Researcher: The target is an RTX toxin-activating lysine-acyltransferase from Hyphomicrobiales. The site spans helices, strands and loops, mixing hydrophobic side chains with arginines.

Target sequence: MTGNAPPPALRLLRPDKPAMALGLAVSYLMQKPAFANLRFGEWSRILVGQINRGHYCFAIDEAGQVQGFVGWALTSRDKAEAWVEGRLALSYEDSRAGECLVFNAWSANSTRVHRFLVDEARKLISDKQTLYFKRHYPDGTTRPVRLSVNDFVAGHIVRAATATDSSRRTVSR

Starting minibinder, 80 residues: MTKEELMEEARNARNYVLLSSIPVDDLDDSEEDILYKKIIAEAEKVVDKLEELLEKYGNKPPKSKLREYIKQLEDYISKL

Backbone model:
């Protein structure tokens, strides 16, 4: 007997005050193994940069609880390529603007939050040339990922929204 | 379909899987989260095979292999 209640609605949040955004980000991310083991000064400088540039958002549930966080940089293709290959740490100045988007912070508490953030990311990247991120695996290896933005990404956003609004009872396949 | 259309379709399926793979390690260990991570891992194996195919053949991979990998990727995508 699975629950019949609709899942809590998720929405994006970017707090008005940078100090509040930083406090929320630290409080949420410190609980995540991928962030908890990093040197505080290093990852907090990335977060401060993201927040001061407005290159971040939270996913929050109906109760106002943070369920996810995304942070990014905007940069040139040359710098994004160097970053994804591990040859460059993006400075604040490297991250301010450019044709390419780098997701360098991403966290979601559940598959539902993850799907929500992926759908929102498709909207965010729709006017960018290339999306970059690193896929980290449990065995310690890393895949550099480069995704050229195209109409396919935009189309997936529309299909996901339409399917979610369907009143039909859909049998999972 | 032309080979160019199959190549674009394969690229789009690859991109969907890889975008969906953006760090899933943070997910909790519910049954849904475990299943999602498993589907991503299996789909990534097909992405690896597709990338190997493209490396071997460049712009001229066999259409039958492209159709095969596209079908497999689209089946996984339907669960994501």
């Amino acid at each position: 007997m699975t629950g019949n209640a609709p899942p809590p609605a998720l929405r994006l949040l970017r707090p008005d005050k940078p100090a509040m955004a930083l406090g929320l980000a630290v409080s949420y991310l410190m609980q995540k193994p991928a962030f908890a083991n990093l040197r505080f000064g290093e990852w907090s400088r990335i977060l401060v940069g993201q927040i001061n540039r407005g290159h971040y958002c939270f996913a929050i549930d109906e109760a106002g609880q943070v369920q996810g966080f995304v942070g990014w940089a905007l940069t040139s293709r040359d710098k994004a390529e160097a970053w994804v290959e591990g040859r460059l740490a993006l400075s604040y100045e490297d991250s301010r603007a450019g044709e390419c988007l780098v997701f360098n912070a991403w966290s979601a508490n559940s598959t539902r939050v993850h799907r929500f953030l992926v759908d929102e990311a498709r909207k965010l990247i729709s006017d960018k040339q290339t999306l970059y991120f690193k896929r980290h695996y449990p065995d310690g290896t890393t895949r550099p990922v480069r995704l050229s933005v195209n109409d396919f990404v935009a189309g997936h956003i529309v299909r996901a929204a339409t399917a979610t609004d369907s009143s039909r009872r859909t049998v999972s396949r | 379909m032309t080979k160019e259309e199959l190549m674009e379709e394969a690229r789009n399926a690859r991109n969907y899987v890889l975008l969906s793979s953006i760090p899933v390690d943070d997910l909790d260990d519910s049954e849904e989260d475990i299943l999602y991570k498993k589907i991503i891992a299996e789909a990534e194996k097909v992405v690896d095979k597709l990338e190997e195919l493209l490396e071997k053949y460049g712009n001229k991979p066999p259409k039958s292999k492209l159709r095969e990998y596209i079908k497999q990727l689209e089946d996984y995508i339907s669960k994501l």

Modeller: Every structure and outcome here comes from computation, with nothing measured in an assay. Each candidate is compared with the parent, the best design so far.

Researcher: Do Y16E and L27T together improve predicted recognition of the target?

Modeller: No, predicted recognition worsens greatly, and the parent stays. Binder Tyr16, in helix 1, lies against target Phe152, while the binder's loop residue Leu27 meets target Ala108, Ser110 and Thr111. The candidate cannot be placed reliably, and neither mutation can be blamed alone.

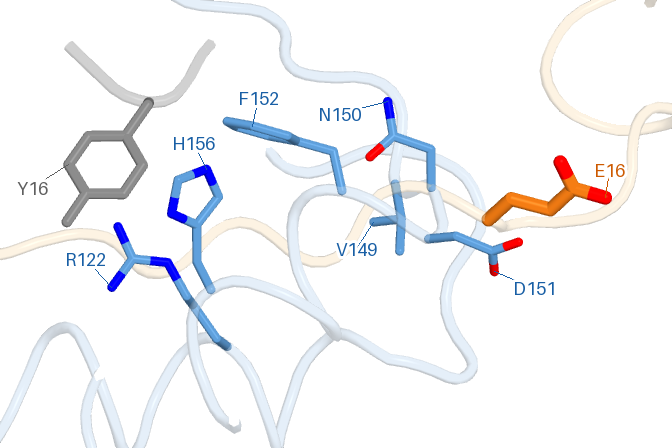
Y16E laid onto the parent's pose, with the old side chain gray, the new one orange, and target residues including Arg122, Asp151 and Phe152 blue. Only one of the repeated predictions is pictured each time, with dashes for its possible hydrogen bonds; the description keeps to bonds found in a majority of the models.

Researcher: Is Y16Q a gain or a loss for modelled binding?

Modeller: Seemingly a gain, making this the parent. The binder trades tyrosine's contact with target Phe152 for a glutamine hydrogen bond to target Arg122, and binder Leu19 now reaches Phe152. A neutral amide probably suits the arginine better than a bulky ring.

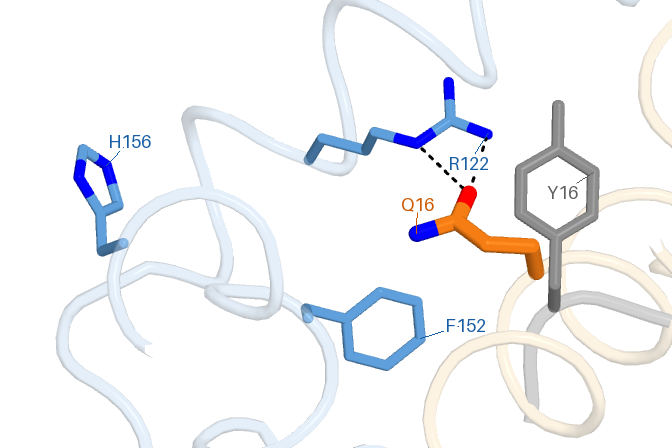
Y16Q beside target Arg122, Phe152 and His156.

Researcher: Is predicted binding impaired by V47I?

Modeller: Yes, it is predicted to suffer, so valine stays. Binder Val47, in helix 2, only grazes target Arg143, and isoleucine makes no lasting contact. These contacts do not explain the decline.

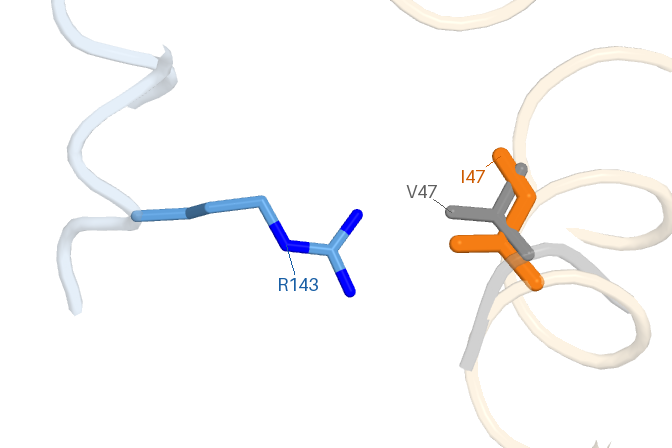
V47I beside target Arg143.

Researcher: Describe the expected binding consequence of I22W.

Modeller: Decline. The binder's loop residue Ile22 nestles against target Phe103, Trp106 and Phe133. Tryptophan keeps those partners, adds target Lys134 and Arg135, and makes a backbone hydrogen bond to Trp106. However, the binder shifts and its Leu19 leaves target Phe152, suggesting the ring is too large. Isoleucine stays.

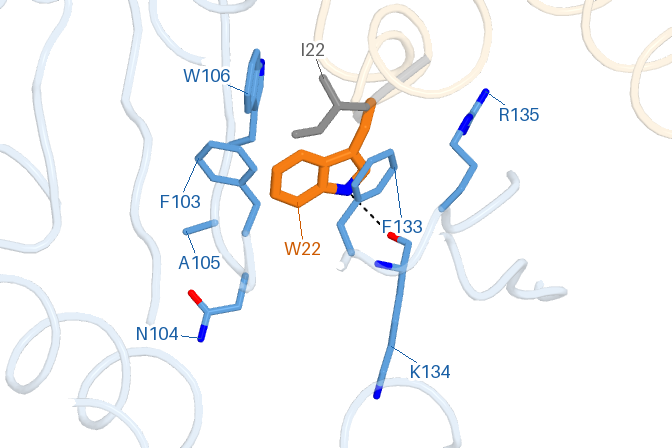
I22W among target Phe103, Trp106, Phe133, Lys134 and Arg135.

Researcher: Does E8K leave computed binding better or worse than the parent's?

Modeller: Better, and it is carried forward. Binder Glu8, in helix 1, sits near the likewise negative target Asp151. Lysine only brushes that aspartate, so relief of repulsion is the likely benefit. Binder Asn12 also gains contact with target Val153, hydrogen bonding to its backbone.

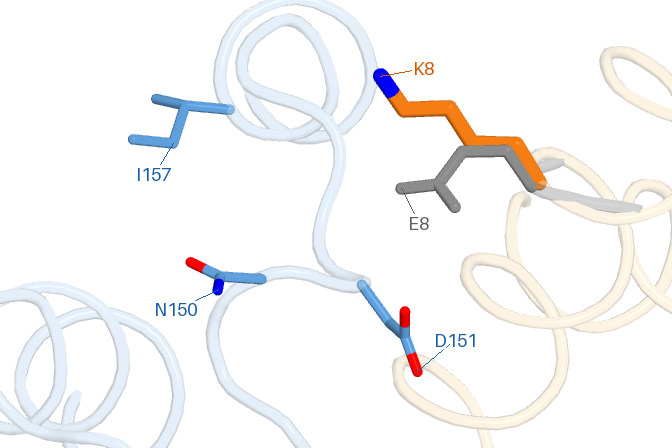
E8K near target Asn150, Asp151 and Ile157.

Researcher: Does Y36M improve modelled recognition?

Modeller: No, modelled recognition worsens sharply, so tyrosine stays. Binder Tyr36, in helix 2, rests against target Thr111, His114 and Arg115. Methionine holds none of them steadily, the binder shifts, and helix 1 loses contacts with target Asp151 and Val153. The broad ring probably helps seat the whole binder.

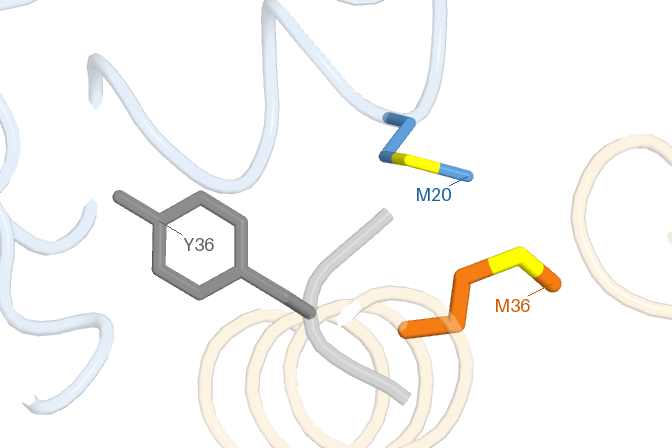
Y36M with the old binder laid onto the new pose and target Met20 drawn.

Researcher: Is Q16Y with Y36F a gain or a loss for predicted binding?

Modeller: Seemingly a large loss, so neither is kept. In this parent, binder Gln16 hydrogen bonds to target Arg122 and His156 and touches Phe152, whereas tyrosine only leans on His156. Binder Phe36, lacking the hydroxyl, keeps target Thr111 and His114 but loses Arg115. Either mutation could contribute.

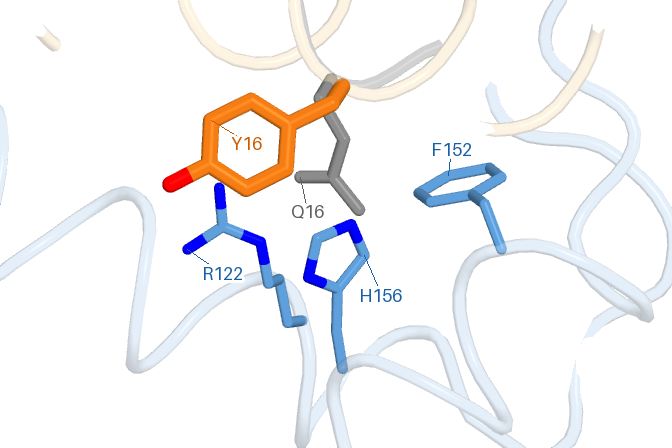
Q16Y from the paired mutations, beside target Arg122, Phe152 and His156.

Researcher: Is computed binding impaired by L18Q?

Modeller: Yes, severely in the prediction, so leucine stays. Binder Leu18, in helix 1, covers target Val145 and Leu147. The candidate has no dependable placement, but a polar amide plausibly suits that hydrophobic patch poorly.

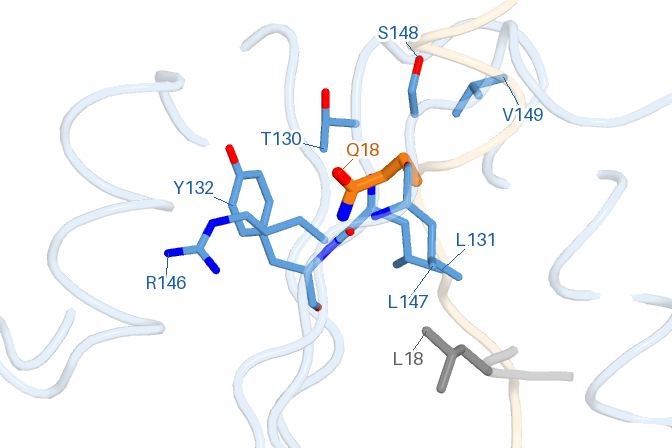
L18Q laid onto the parent's pose, near target Leu131, Arg146 and Leu147.

Researcher: What is the expected effect of I39T on binding?

Modeller: None. Neither side chain at this helix 2 position steadily touches the target, which may explain the tolerance. A backbone hydrogen bond from binder Asp26 to target Lys32 disappears without evident cost. The parent stays.

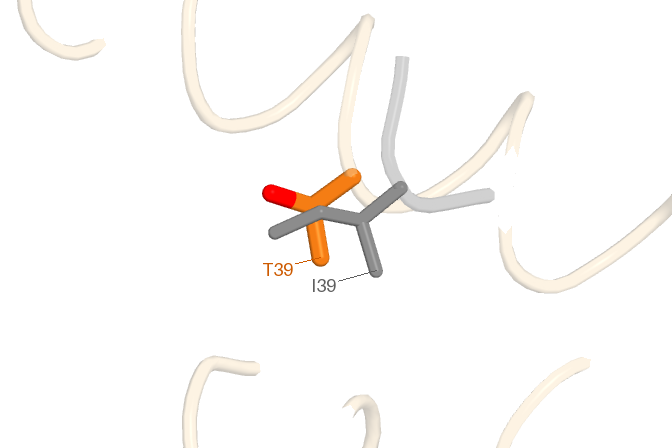
I39T, with no target residue close enough to draw.

Researcher: Does Q16Y alone leave modelled binding better or worse?

Modeller: Far worse, so glutamine stays. Tyrosine touches target Arg122 and His156 but loses the hydrogen bonds to them. Binder Asn12 and Leu19 also let go of target Val153 and Phe152, respectively. Since Q16Y suffices for a large decline, the earlier pair cannot tell us whether Y36F is harmful.

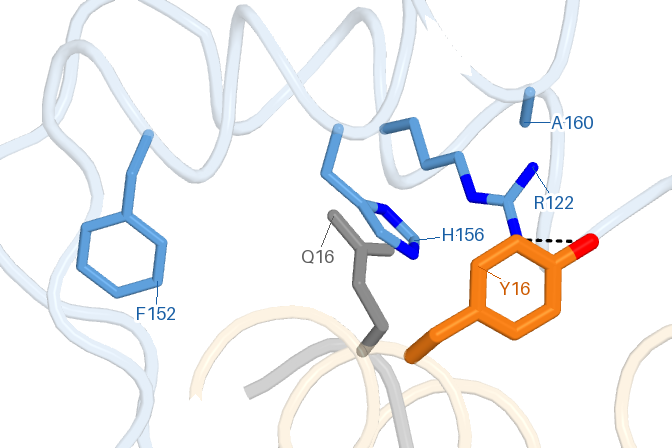
Q16Y near target Arg122, Phe152, His156 and Ala160.

Researcher: Do P23A and D28G together improve predicted recognition?

Modeller: Yes, predicted recognition improves, and both loop mutations join the parent. Binder Ala23 touches target Trp106 as proline does. Binder Asp28 shares a backbone hydrogen bond with target Asn109, which glycine merely skims. Nearby, binder Ser21, Asp25 and Leu27 gain packing against target Arg135, Pro138 and His114, respectively, while some other contacts lapse. The loop may settle more comfortably, though neither mutation earns the credit alone.

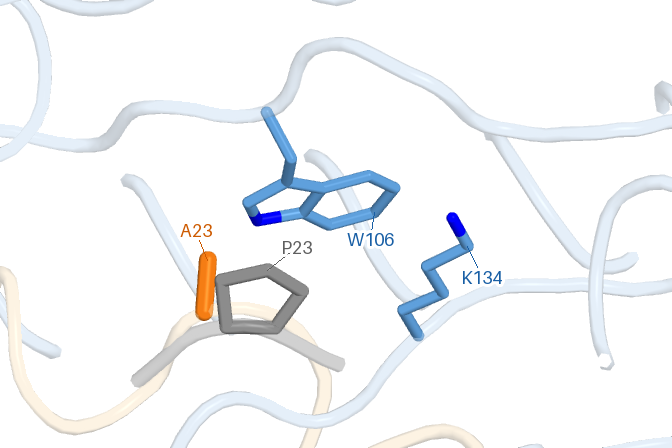
P23A beside target Trp106 and Lys134.

Researcher: Is N12I a gain or a loss for computed binding?

Modeller: Seemingly a wash, and the parent stays. Binder Asn12, in helix 1, touches target Phe152 and Val153 and hydrogen bonds to the latter's backbone. Isoleucine meets target Asp151 and Ala154 instead. New polar contacts, including a salt bridge from binder Lys8 to target Asp151, may compensate.

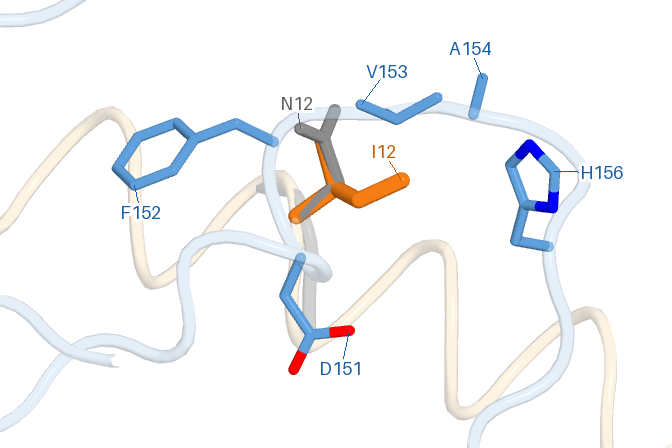
N12I near target Asp151, Phe152, Val153 and Ala154.

Researcher: Is modelled binding impaired by Q16L with S20L?

Modeller: Yes, it is modelled as weaker, so both are dropped. Binder Leu16 cannot make glutamine's hydrogen bond to target Arg122 and scarcely reaches Phe152. Also in helix 1, binder Leu20 keeps serine's backbone bond to target His114 and adds contact with Val118. Losing the amide is a plausible cause, but the two effects are not separated.

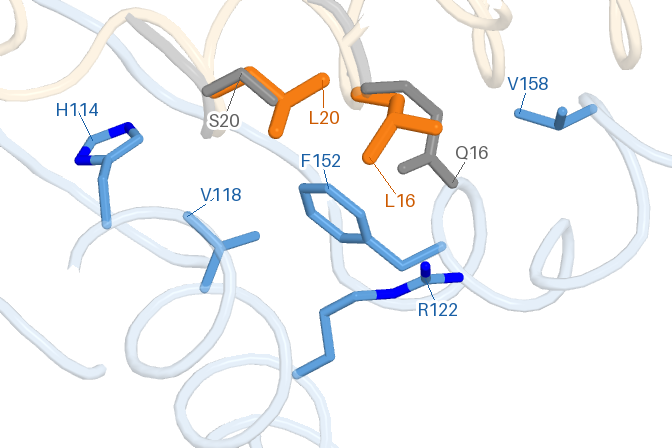
S20L and Q16L near target His114, Val118, Arg122 and Phe152.

Researcher: Give the predicted binding consequence of N15M.

Modeller: None. Binder Asn15, in helix 1, touches target Leu147 and Phe152 and hydrogen bonds to the backbone of target Ser148. Methionine retains only Leu147, where hydrophobic packing may offset the losses. Asparagine stays.

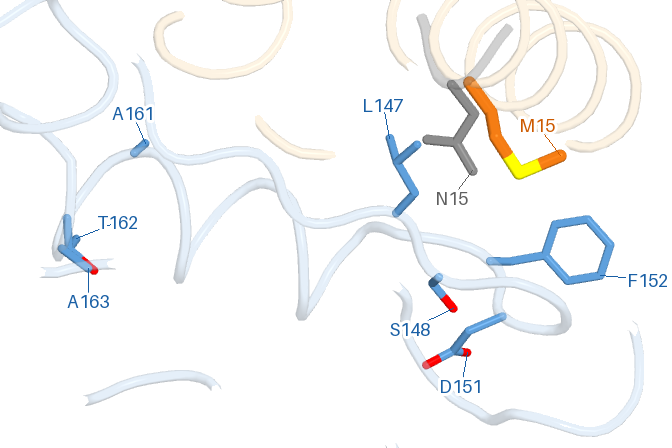
N15M near target Leu147, Ser148, Asp151 and Phe152.

Researcher: Does E44Q leave expected binding better or worse?

Modeller: Neither; it is predicted to be about equal, so the parent stays. Binder Glu44, in helix 2, forms a salt bridge with target Arg135 and a hydrogen bond with target Tyr137. Glutamine only hydrogen bonds to Arg135, suggesting the charge is dispensable.

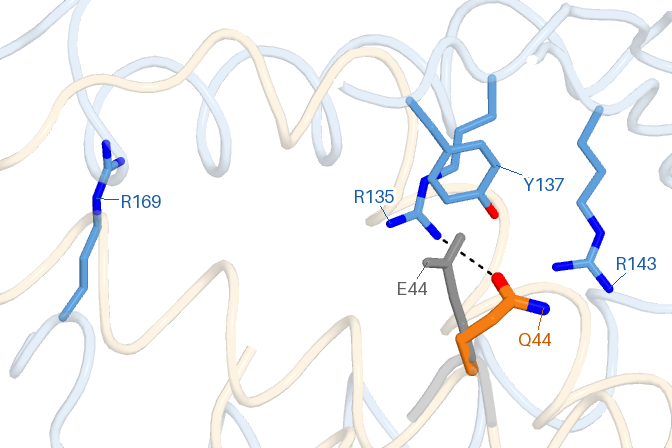
E44Q near target Arg135, Tyr137 and Arg143.

Researcher: Does I40V improve computed recognition?

Modeller: No, computed recognition is essentially unaffected, and isoleucine stays. Both side chains at this helix 2 position just skim target Arg135, so the missing methyl group probably matters little.

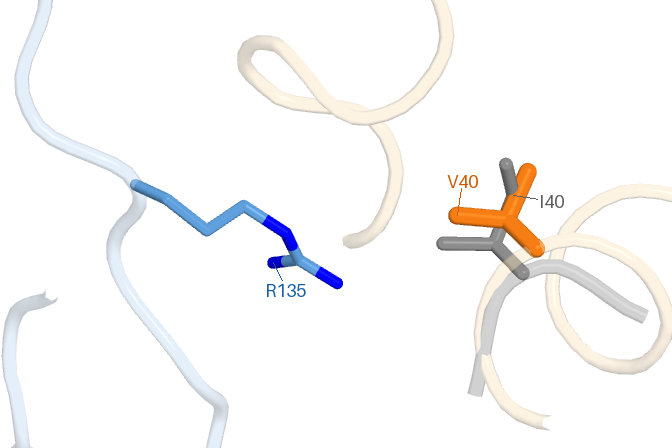
I40V beside target Arg135.

Researcher: Which design is best overall?

Modeller: The one carrying E8K, Y16Q, P23A and D28G. Its predicted binding is far better than the start's, and its interface is modelled with confidence.

Final sequence: MTKEELMKEARNARNQVLLSSIAVDDLGDSEEDILYKKIIAEAEKVVDKLEELLEKYGNKPPKSKLREYIKQLEDYISKL

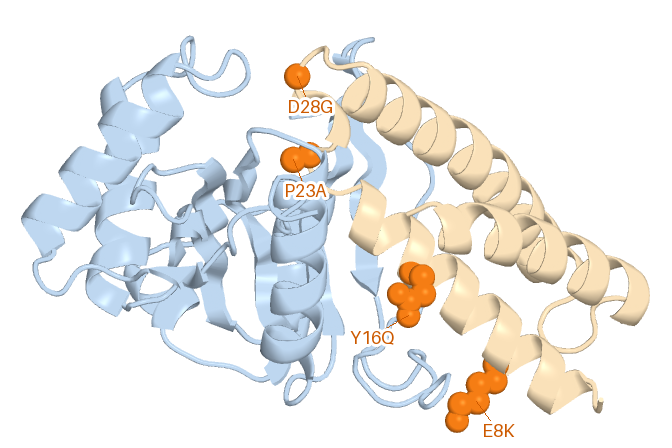
The final complex, with the target pale blue, the binder pale orange, and side chains that differ from the start as orange spheres.

Researcher: What does this target want from a binder?

Modeller: The predictions favor hydrophobic anchors of the right shape: binder Leu18 on target Val145 and Leu147, binder Ile22 against the target's aromatic cluster, and binder Tyr36 across target Thr111, His114 and Arg115. Around these, they favor an amide at binder position 16 facing target Arg122, lysine over glutamate at position 8 near target Asp151, and Ala23 with Gly28 in the binder's loop. Binder positions 12, 15, 39, 40 and 44 each tolerate the one substitution tried.

In the binder, the predictions argue against tyrosine at 16, glutamine at 18, tryptophan at 22, methionine at 36 and isoleucine at 47. A larger side chain can touch more of this target and still lower predicted binding.